Interviewer: The target is a C-type lectin domain-containing protein from Caenorhabditis elegans, and the binder is a 65-residue minibinder.

Target sequence: MLLLLAVSLLGTVTCQTCETGWSVQGLRASGFWCVKVFLGTYTQPQAQAQCEAVGATLSGIQSANDAQVFQSLGLAALGGQSGSFWIGARRRAACQTQRITADCTAQNSFEWTDDTVTGTDGFVWNDKQPDNSDLNSGCAVLLASGPPVQWGNGMWAGAKLDDHVCDFVDKTPANPRRIRGYICGKRSN

Starting design: DEVEELIKEFAEIMEQQIVVNFTVEDMLQLLKYYLNKNGIDTSKVDPKFLDKAAKYILKKVEEKQ

Modelled complex:
């Protein structure tokens, strides 16, 4: 009891670090934000539950630089291969069945589920996204790729976002954009 | 002198951290946060000194990664 009180009274300077295996992404209002990429074939809600199991949440993105950081971490986890990762964003209820409209724009269609992100600078979409082409793309992924990759009729740039069906379990072999994991974030201790 | 000691402590902390794609501004923001949490009013510290410290720390951290 005395040691616990002494640690509390001495402050938390050494506790302002990310645990082993997590990277310092930057500063949020609450202190250092720690992030980690995990591999696994999950739906977005399943990936959220995996983050929660380790005291984290699917991470939002504060800026274009954060998206670049997540791409770098994703590429490292994939041994340099390309792939997509679930992030902590969801389409707003008012926009769930809307394509891009005056009321549902690229910058306001989604909101962060990570309560530490402010503003919309992190919504760095791939070209024409988030178009909601199937009227059911309520979640978002970040592509990790060095060079742009071709899939379907489009070229897709790394460190940029696409909307996606939340309940999708991606087992599509040859897809360079295949959802290969998820990105968790949490406050430093 | 107190500021210099706190900067050394912060540098040691950051050398134990994994950072990716940090800019000097990112490091400066974290350094200012650390100093403020330890009682330093960073608005009264020479901004060129803090910038030099952030650049040095970032370089050392990147060399270790």
């Amino acid at each position: 009891m005395l040691l616990l009180l002494a640690v509390s009274l001495l402050g938390t300077v050494t506790c302002q670090t990310c645990e082993t295996g997590w990277s310092v992404q930057g500063l949020r209002a609450s202190g250092f934000w720690c992030v980690k990429v995990f591999l696994g074939t999950y739906t977005q809600p399943q990936a959220q539950a995996q983050c929660e199991a380790v005291g984290a949440t699917l991470s939002g993105i504060q800026s274009a630089n954060d998206a670049q950081v997540f791409q770098s971490l994703g590429l490292a986890a994939l041994g340099g291969q390309s792939g997509s990762f679930w992030i902590g964003a969801r389409r707003r209820a008012a926009c769930q069945t809307q394509r891009i409209t005056a009321d549902c724009t690229a910058q306001n269609s989604f909101e962060w589920t990570d309560d530490t992100v402010t503003g919309t600078d992190g919504f760095v979409w791939n070209d024409k996204q988030p178009d909601n082409s199937d009227l059911n793309s309520g979640c978002a992924v970040l592509l990790a790729s060095g060079p742009p990759v071709q899939w379907g009729n489009g070229m897709w740039a790394g460190a940029k976002l696409d909307d996606h069906v939340c309940d999708f379990v991606d087992k599509t072999p040859a897809n360079p954009r295949r959802i290969r994991g998820y990105i968790c974030g949490k406050r430093s201790n | 002198d107190e500021v210099e000691e706190l900067i050394k402590e912060f540098a040691e902390i950051m050398e134990q951290q994994i950072v990716v794609n940090f800019t000097v501004e990112d490091m400066l923001q974290l350094l200012k946060y650390y100093l403020n949490k330890n009682g330093i009013d960073t608005s009264k510290v020479d901004p060129k000194f803090l910038d030099k410290a952030a650049k040095y720390i970032l370089k050392k951290v990147e060399e270790k990664q």

How does this design sit on the target?

Designer: The prediction cannot place it reliably. All structures and binding outcomes here come from computation, with nothing measured in the lab.

Interviewer: Substitutions are always in the binder. What does asparagine 21 to leucine do?

Designer: Predicted binding is far stronger, making this mutant the current lead. The binder now has a defined position, with Leu21, in a loop, resting against Gln68 and Val69 on a target helix. A nonpolar side chain probably covers that surface better than asparagine's polar amide.

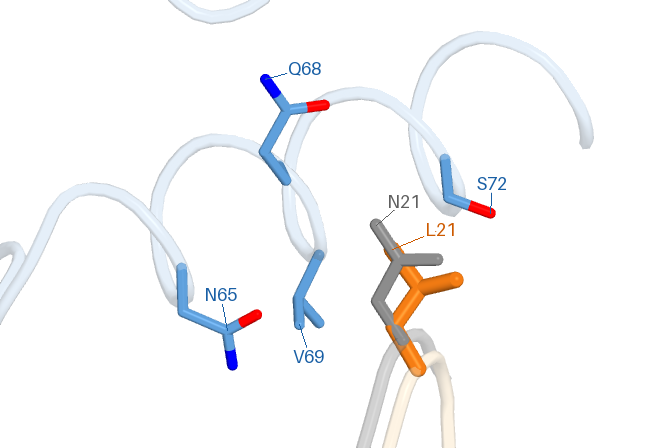
Asparagine 21 to leucine near target Gln68 and Val69, with the old side chain gray, the new one orange and target residues blue. Only one of the repeated predictions is pictured each time, with dashes for its possible hydrogen bonds; the description keeps to bonds found in a majority of the models.

Interviewer: And glutamine 17 to serine, in the same loop?

Designer: It scores far below the current lead. Gln17 lies against target Thr17 and Val24 and hydrogen-bonds to the backbone of target Cys18. With serine, the binder's placement becomes uncertain, perhaps because the side chain is too short to span those residues.

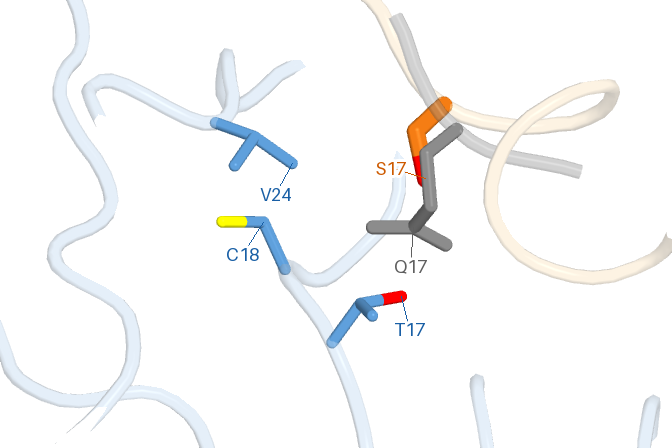
Glutamine 17 to serine, with target Thr17, Cys18 and Val24.

Interviewer: What about leucine 30 to methionine?

Designer: That is expected to hurt, so leucine stays. Leu30, in the second helix, covers target Gly26, Leu27 and Phe32. Methionine trades target Leu27 for Val24, while binder Gln17 gains contact with target Cys18. Branched leucine may fit this nonpolar patch more snugly.

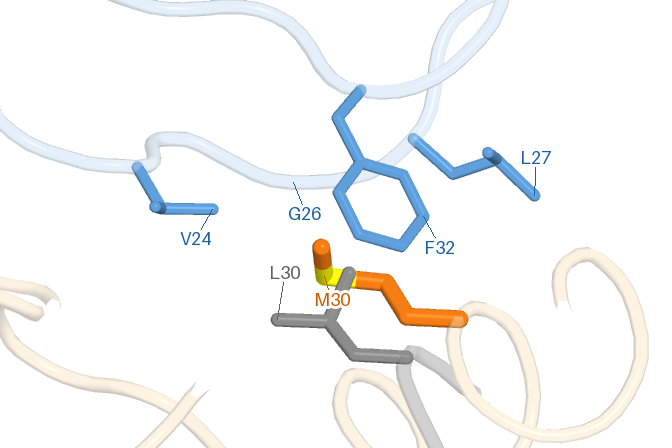
Leucine 30 to methionine, with target Val24, Gly26, Leu27 and Phe32.

Interviewer: Suppose we combine leucine 21 to arginine with phenylalanine 22 to tryptophan?

Designer: The mutant is predicted to bind far more weakly and is dropped. Leu21 meets the target helix, and Phe22 lies along the target strand at Val24, Gln25 and Gly26, but the mutant has no dependable placement. Either the new charge or the larger ring could be responsible.

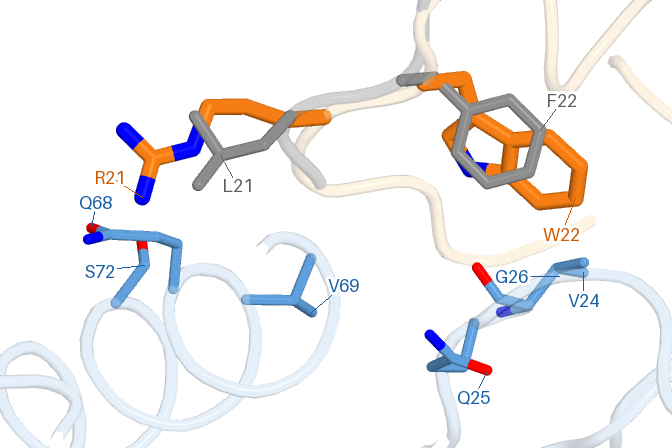
Leucine 21 to arginine and phenylalanine 22 to tryptophan, laid onto the earlier design's pose near target Val24, Gln25, Gln68 and Val69.

Interviewer: How does glutamate 9 to glutamine fare?

Designer: It scores level with the current lead, which stands. Neither side chain at this first-helix position keeps contact with the target, so the charge seems unimportant.

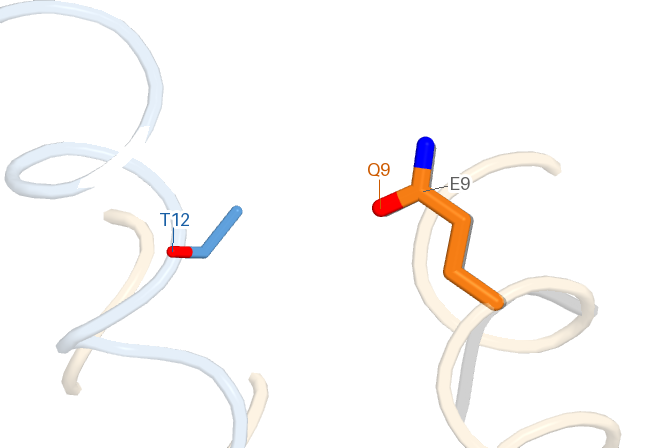
Glutamate 9 to glutamine, with target Thr12.

Interviewer: And valine 19 to isoleucine with tyrosine 34 to glutamate?

Designer: Predicted binding is about the same, and neither is kept. In the loop, Ile19 meets target Val24 more fully than valine does. In the second helix, Tyr34 leans on target Gln16, whereas Glu34 hydrogen-bonds to its backbone and touches target Cys15 and Phe32. Binder Phe10, Met14 and Ile18 gain contacts too, while Val20 loses target Leu73. Extra contacts need not add up to a better design.

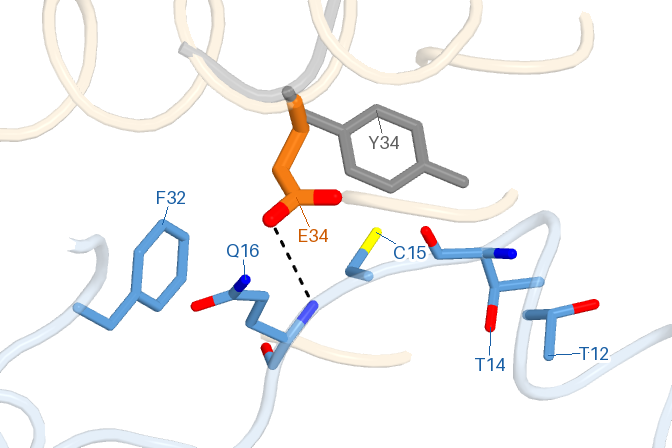
Tyrosine 34 to glutamate, with target Cys15, Gln16 and Phe32.

Interviewer: What happens with aspartate 26 to lysine plus glutamine 29 to aspartate?

Designer: The pair is predicted to improve binding, and both enter the current lead. In the second helix, Asp26 only grazes target Asn65. Lys26 hydrogen-bonds to it and to the target's Gln25 backbone, lies along target Gln25 and Gly26, and forms a salt bridge with target Asp66. Position 29 just brushes target Leu27 either way. Elsewhere, binder Ile18 reaches target Gly21, and the Leu21 backbone bonds to target Asn65. The complementary charge is suggestive, but this mutant cannot separate the two substitutions.

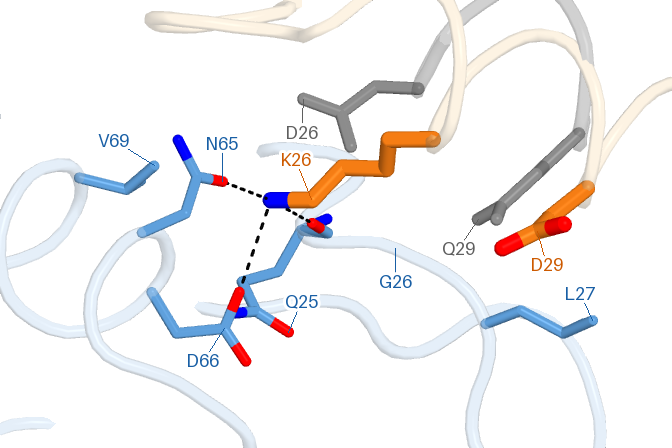
Aspartate 26 to lysine and glutamine 29 to aspartate, with target Gln25, Leu27, Asn65 and Asp66.

Interviewer: What of glutamate 9 to aspartate with tyrosine 33 to lysine?

Designer: Predicted binding is much weaker, so both are discarded. The binder no longer settles in a clear position. Glu9 has no lasting target contact, whereas Tyr33, in the second helix, covers target Leu27, Gly31 and Phe32. Replacing that ring with a charged chain is the likelier cause, though it is not isolated.

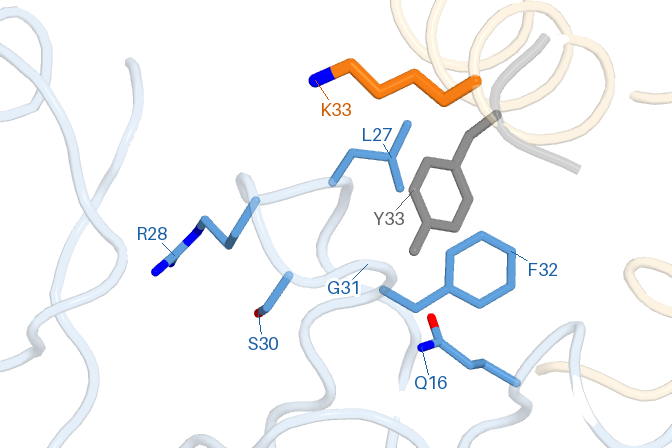
Tyrosine 33 to lysine, with target Leu27, Gly31 and Phe32.

Interviewer: And alanine 11 to leucine with isoleucine 18 to glutamine?

Designer: This mutant scores above the current lead and replaces it. Position 11, in the first helix, stays clear of the target. In the loop, Gln18 keeps isoleucine's contact with target Ser23 and its backbone-to-backbone hydrogen bond with target Val24, but loses target Gly21. Binder Asp29 settles against target Leu27. These small shifts do not clearly explain the gain.

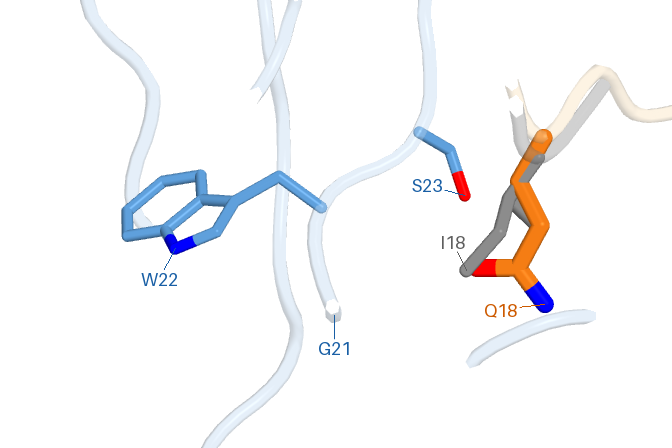
Isoleucine 18 to glutamine, with target Gly21, Trp22 and Ser23.

Interviewer: How about aspartate 29 to leucine with leucine 30 to histidine?

Designer: Together they are expected to hurt badly, and neither stays. Leu29 has less contact with target Leu27 than aspartate does. His30 retains leucine's partners and adds a hydrogen bond to the target's Gly26 backbone. Binder Val20 gains target Leu73, but Phe10 loses target Phe32 and Phe22 loses target Gln25. A polar ring may suit this nonpolar patch poorly, although either substitution could contribute.

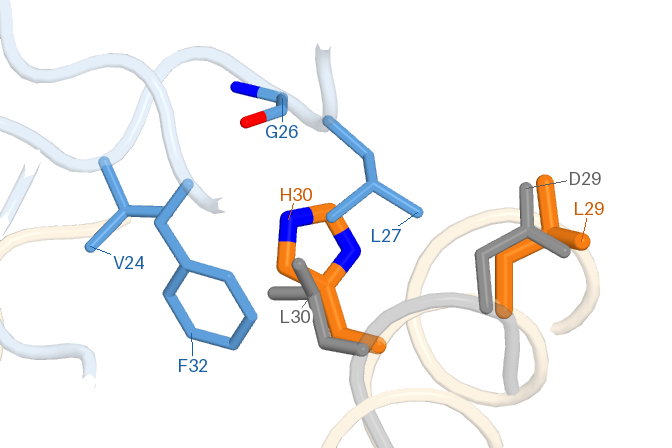
Leucine 30 to histidine and aspartate 29 to leucine, with target Gly26, Leu27 and Phe32.

Interviewer: Take valine 20 to lysine with leucine 21 to glutamate.

Designer: The mutant falls far below the current lead. Val20 and Leu21 both touch target Val69, and Leu21 also meets target Gln68 and Asn65. With both charged, no trustworthy arrangement emerges, plausibly because burying charges against a valine is costly.

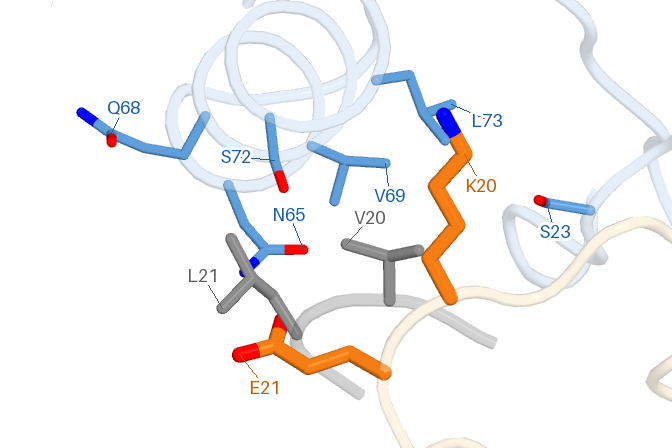
Valine 20 to lysine and leucine 21 to glutamate, laid onto the earlier design's pose near target Asn65, Gln68 and Val69.

Interviewer: What does phenylalanine 22 to methionine do?

Designer: It is predicted to bind more tightly and becomes the current lead. Phe22 rests on target Val24 and Gln25, which Met22 merely skims, while binder Val20 gains target Leu73. A flexible, nonpolar side chain may let the loop settle better, though its own contacts do not explain the improvement.

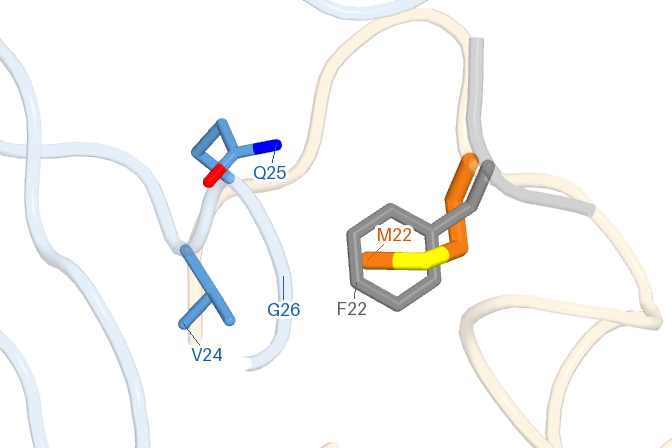
Phenylalanine 22 to methionine, with target Val24, Gln25 and Gly26.

Interviewer: And tyrosine 34 to phenylalanine?

Designer: Predicted binding hardly changes, and tyrosine stays. Removing the hydroxyl loses the contact with target Gln16, which therefore seems to contribute little.

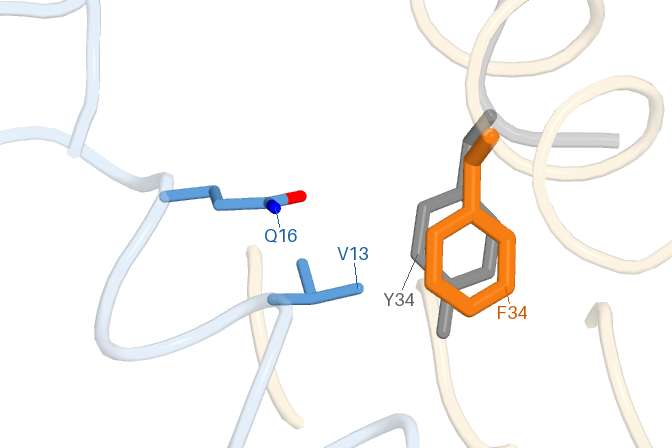
Tyrosine 34 to phenylalanine, with target Val13 and Gln16.

Interviewer: What if we change lysine 26 to aspartate?

Designer: That is predicted to impair binding severely, so lysine stays. Asp26 still hydrogen-bonds to target Asn65, but loses the bond to the target's Gln25 backbone and the salt bridge with target Asp66, which it may now repel. Binder Tyr34 also loses its contact, and gains at Leu21, Met22 and Lys37 do not compensate. This single substitution shows that lysine itself matters to the prediction.

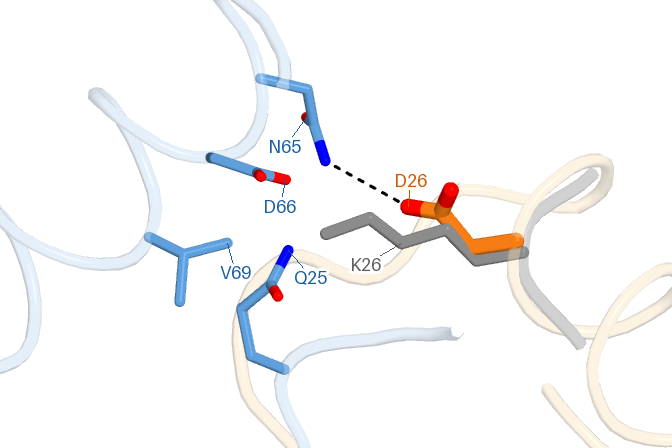
Lysine 26 to aspartate, with target Gln25, Asn65 and Asp66.

Interviewer: And methionine 22 to glutamate?

Designer: Predicted binding is far weaker, and methionine remains. Instead of skimming the target strand, Glu22 meets target Val69 and hydrogen-bonds to target Ser72. Binder Val19 and Val20 gain strand contacts, but Leu21 loses target Gln68 and Val69, and Tyr34 loses target Gln16. The charged residue appears to rearrange the loop at leucine's expense.

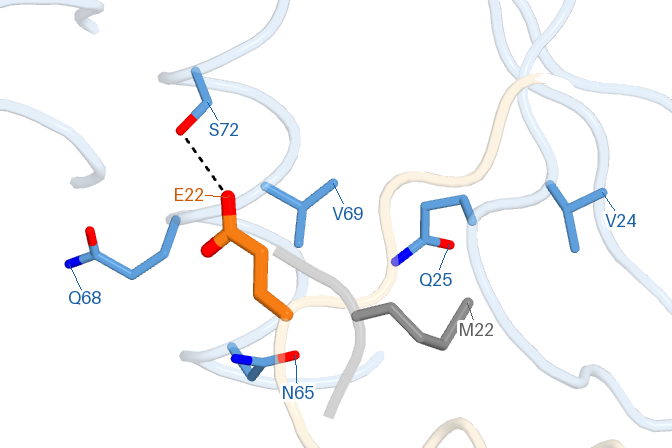
Methionine 22 to glutamate, with target Val24, Gln68, Val69 and Ser72.

Interviewer: What about glutamine 17 to histidine with lysine 26 to glycine?

Designer: It scores well below the current lead, by a large margin. Gln17's hydrogen bond to target Cys18 and Lys26's network around target Asp66 give way to an unresolved placement. Glycine cannot form a salt bridge and may loosen the helix, so histidine's share of the loss is unknown.

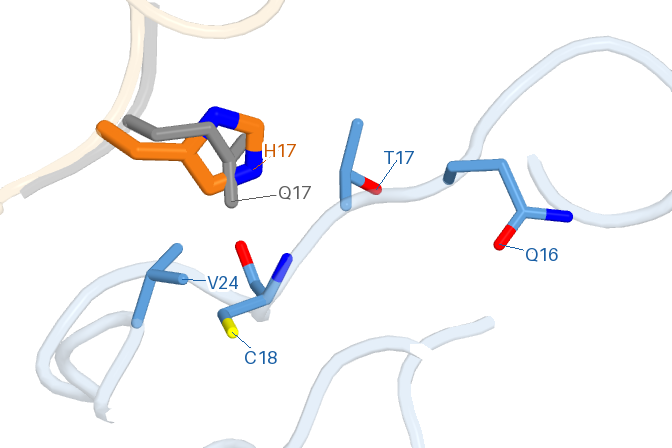
Glutamine 17 to histidine, with target Thr17, Cys18 and Val24.

Interviewer: And isoleucine 13 to methionine with glutamate 25 to aspartate?

Designer: No real change in binding is expected, so the current lead holds. In the first helix, Ile13 grazes target Gln16 and Thr17, while Met13 contacts both more fully and reaches target Phe32. Position 25, in the second helix, has no persistent contact either way.

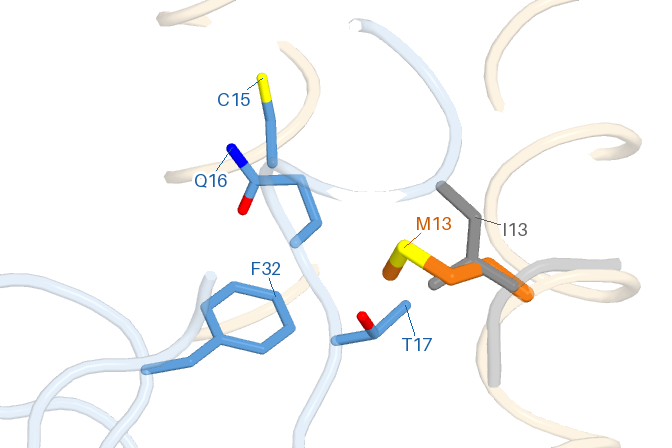
Isoleucine 13 to methionine, with target Gln16, Thr17 and Phe32.

Interviewer: Which design comes out best overall?

Designer: The one carrying Leu11, Gln18, Leu21, Met22, Lys26 and Asp29. It scores far above the start and has a confidently predicted interface.

Final design: DEVEELIKEFLEIMEQQQVVLMTVEKMLDLLKYYLNKNGIDTSKVDPKFLDKAAKYILKKVEEKQ

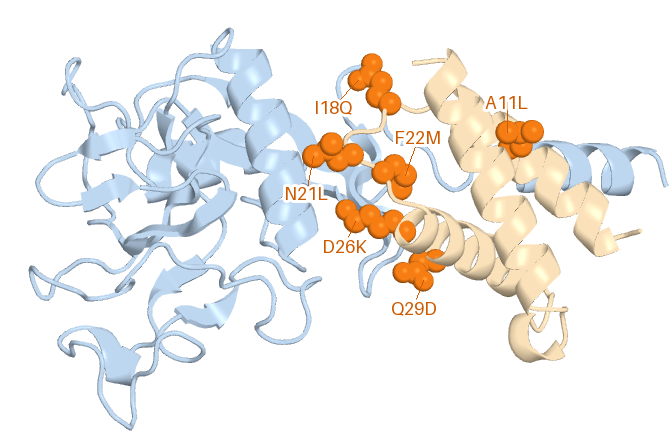
The whole final complex, with the target pale blue, the binder pale orange and side chains that differ from the start as orange spheres.

Interviewer: So what does this target want from a binder?

Designer: In the binder's loop, the predictions favor nonpolar Val20 and Leu21 against the target helix around Val69, with flexible, uncharged Met22 beside them. They favor Gln17 reaching the target's Cys18 backbone, while the backbone of binder residue 18 pairs with target Val24.

In the second helix, they favor a long, positive side chain, Lys26, at target Asn65 and Asp66. Leu30 and the Tyr33 ring cover the nonpolar patch around target Leu27 and Phe32, with binder Phe10 alongside.

They disfavor serine at binder position 17, glutamate at 22, aspartate at 26 and methionine at 30. Charges at 20, 21 or 33 and histidine at 30 also look risky, though that evidence comes from paired substitutions. Extra contacts at 13, 19 and 34 bring no predicted gain in these mutants.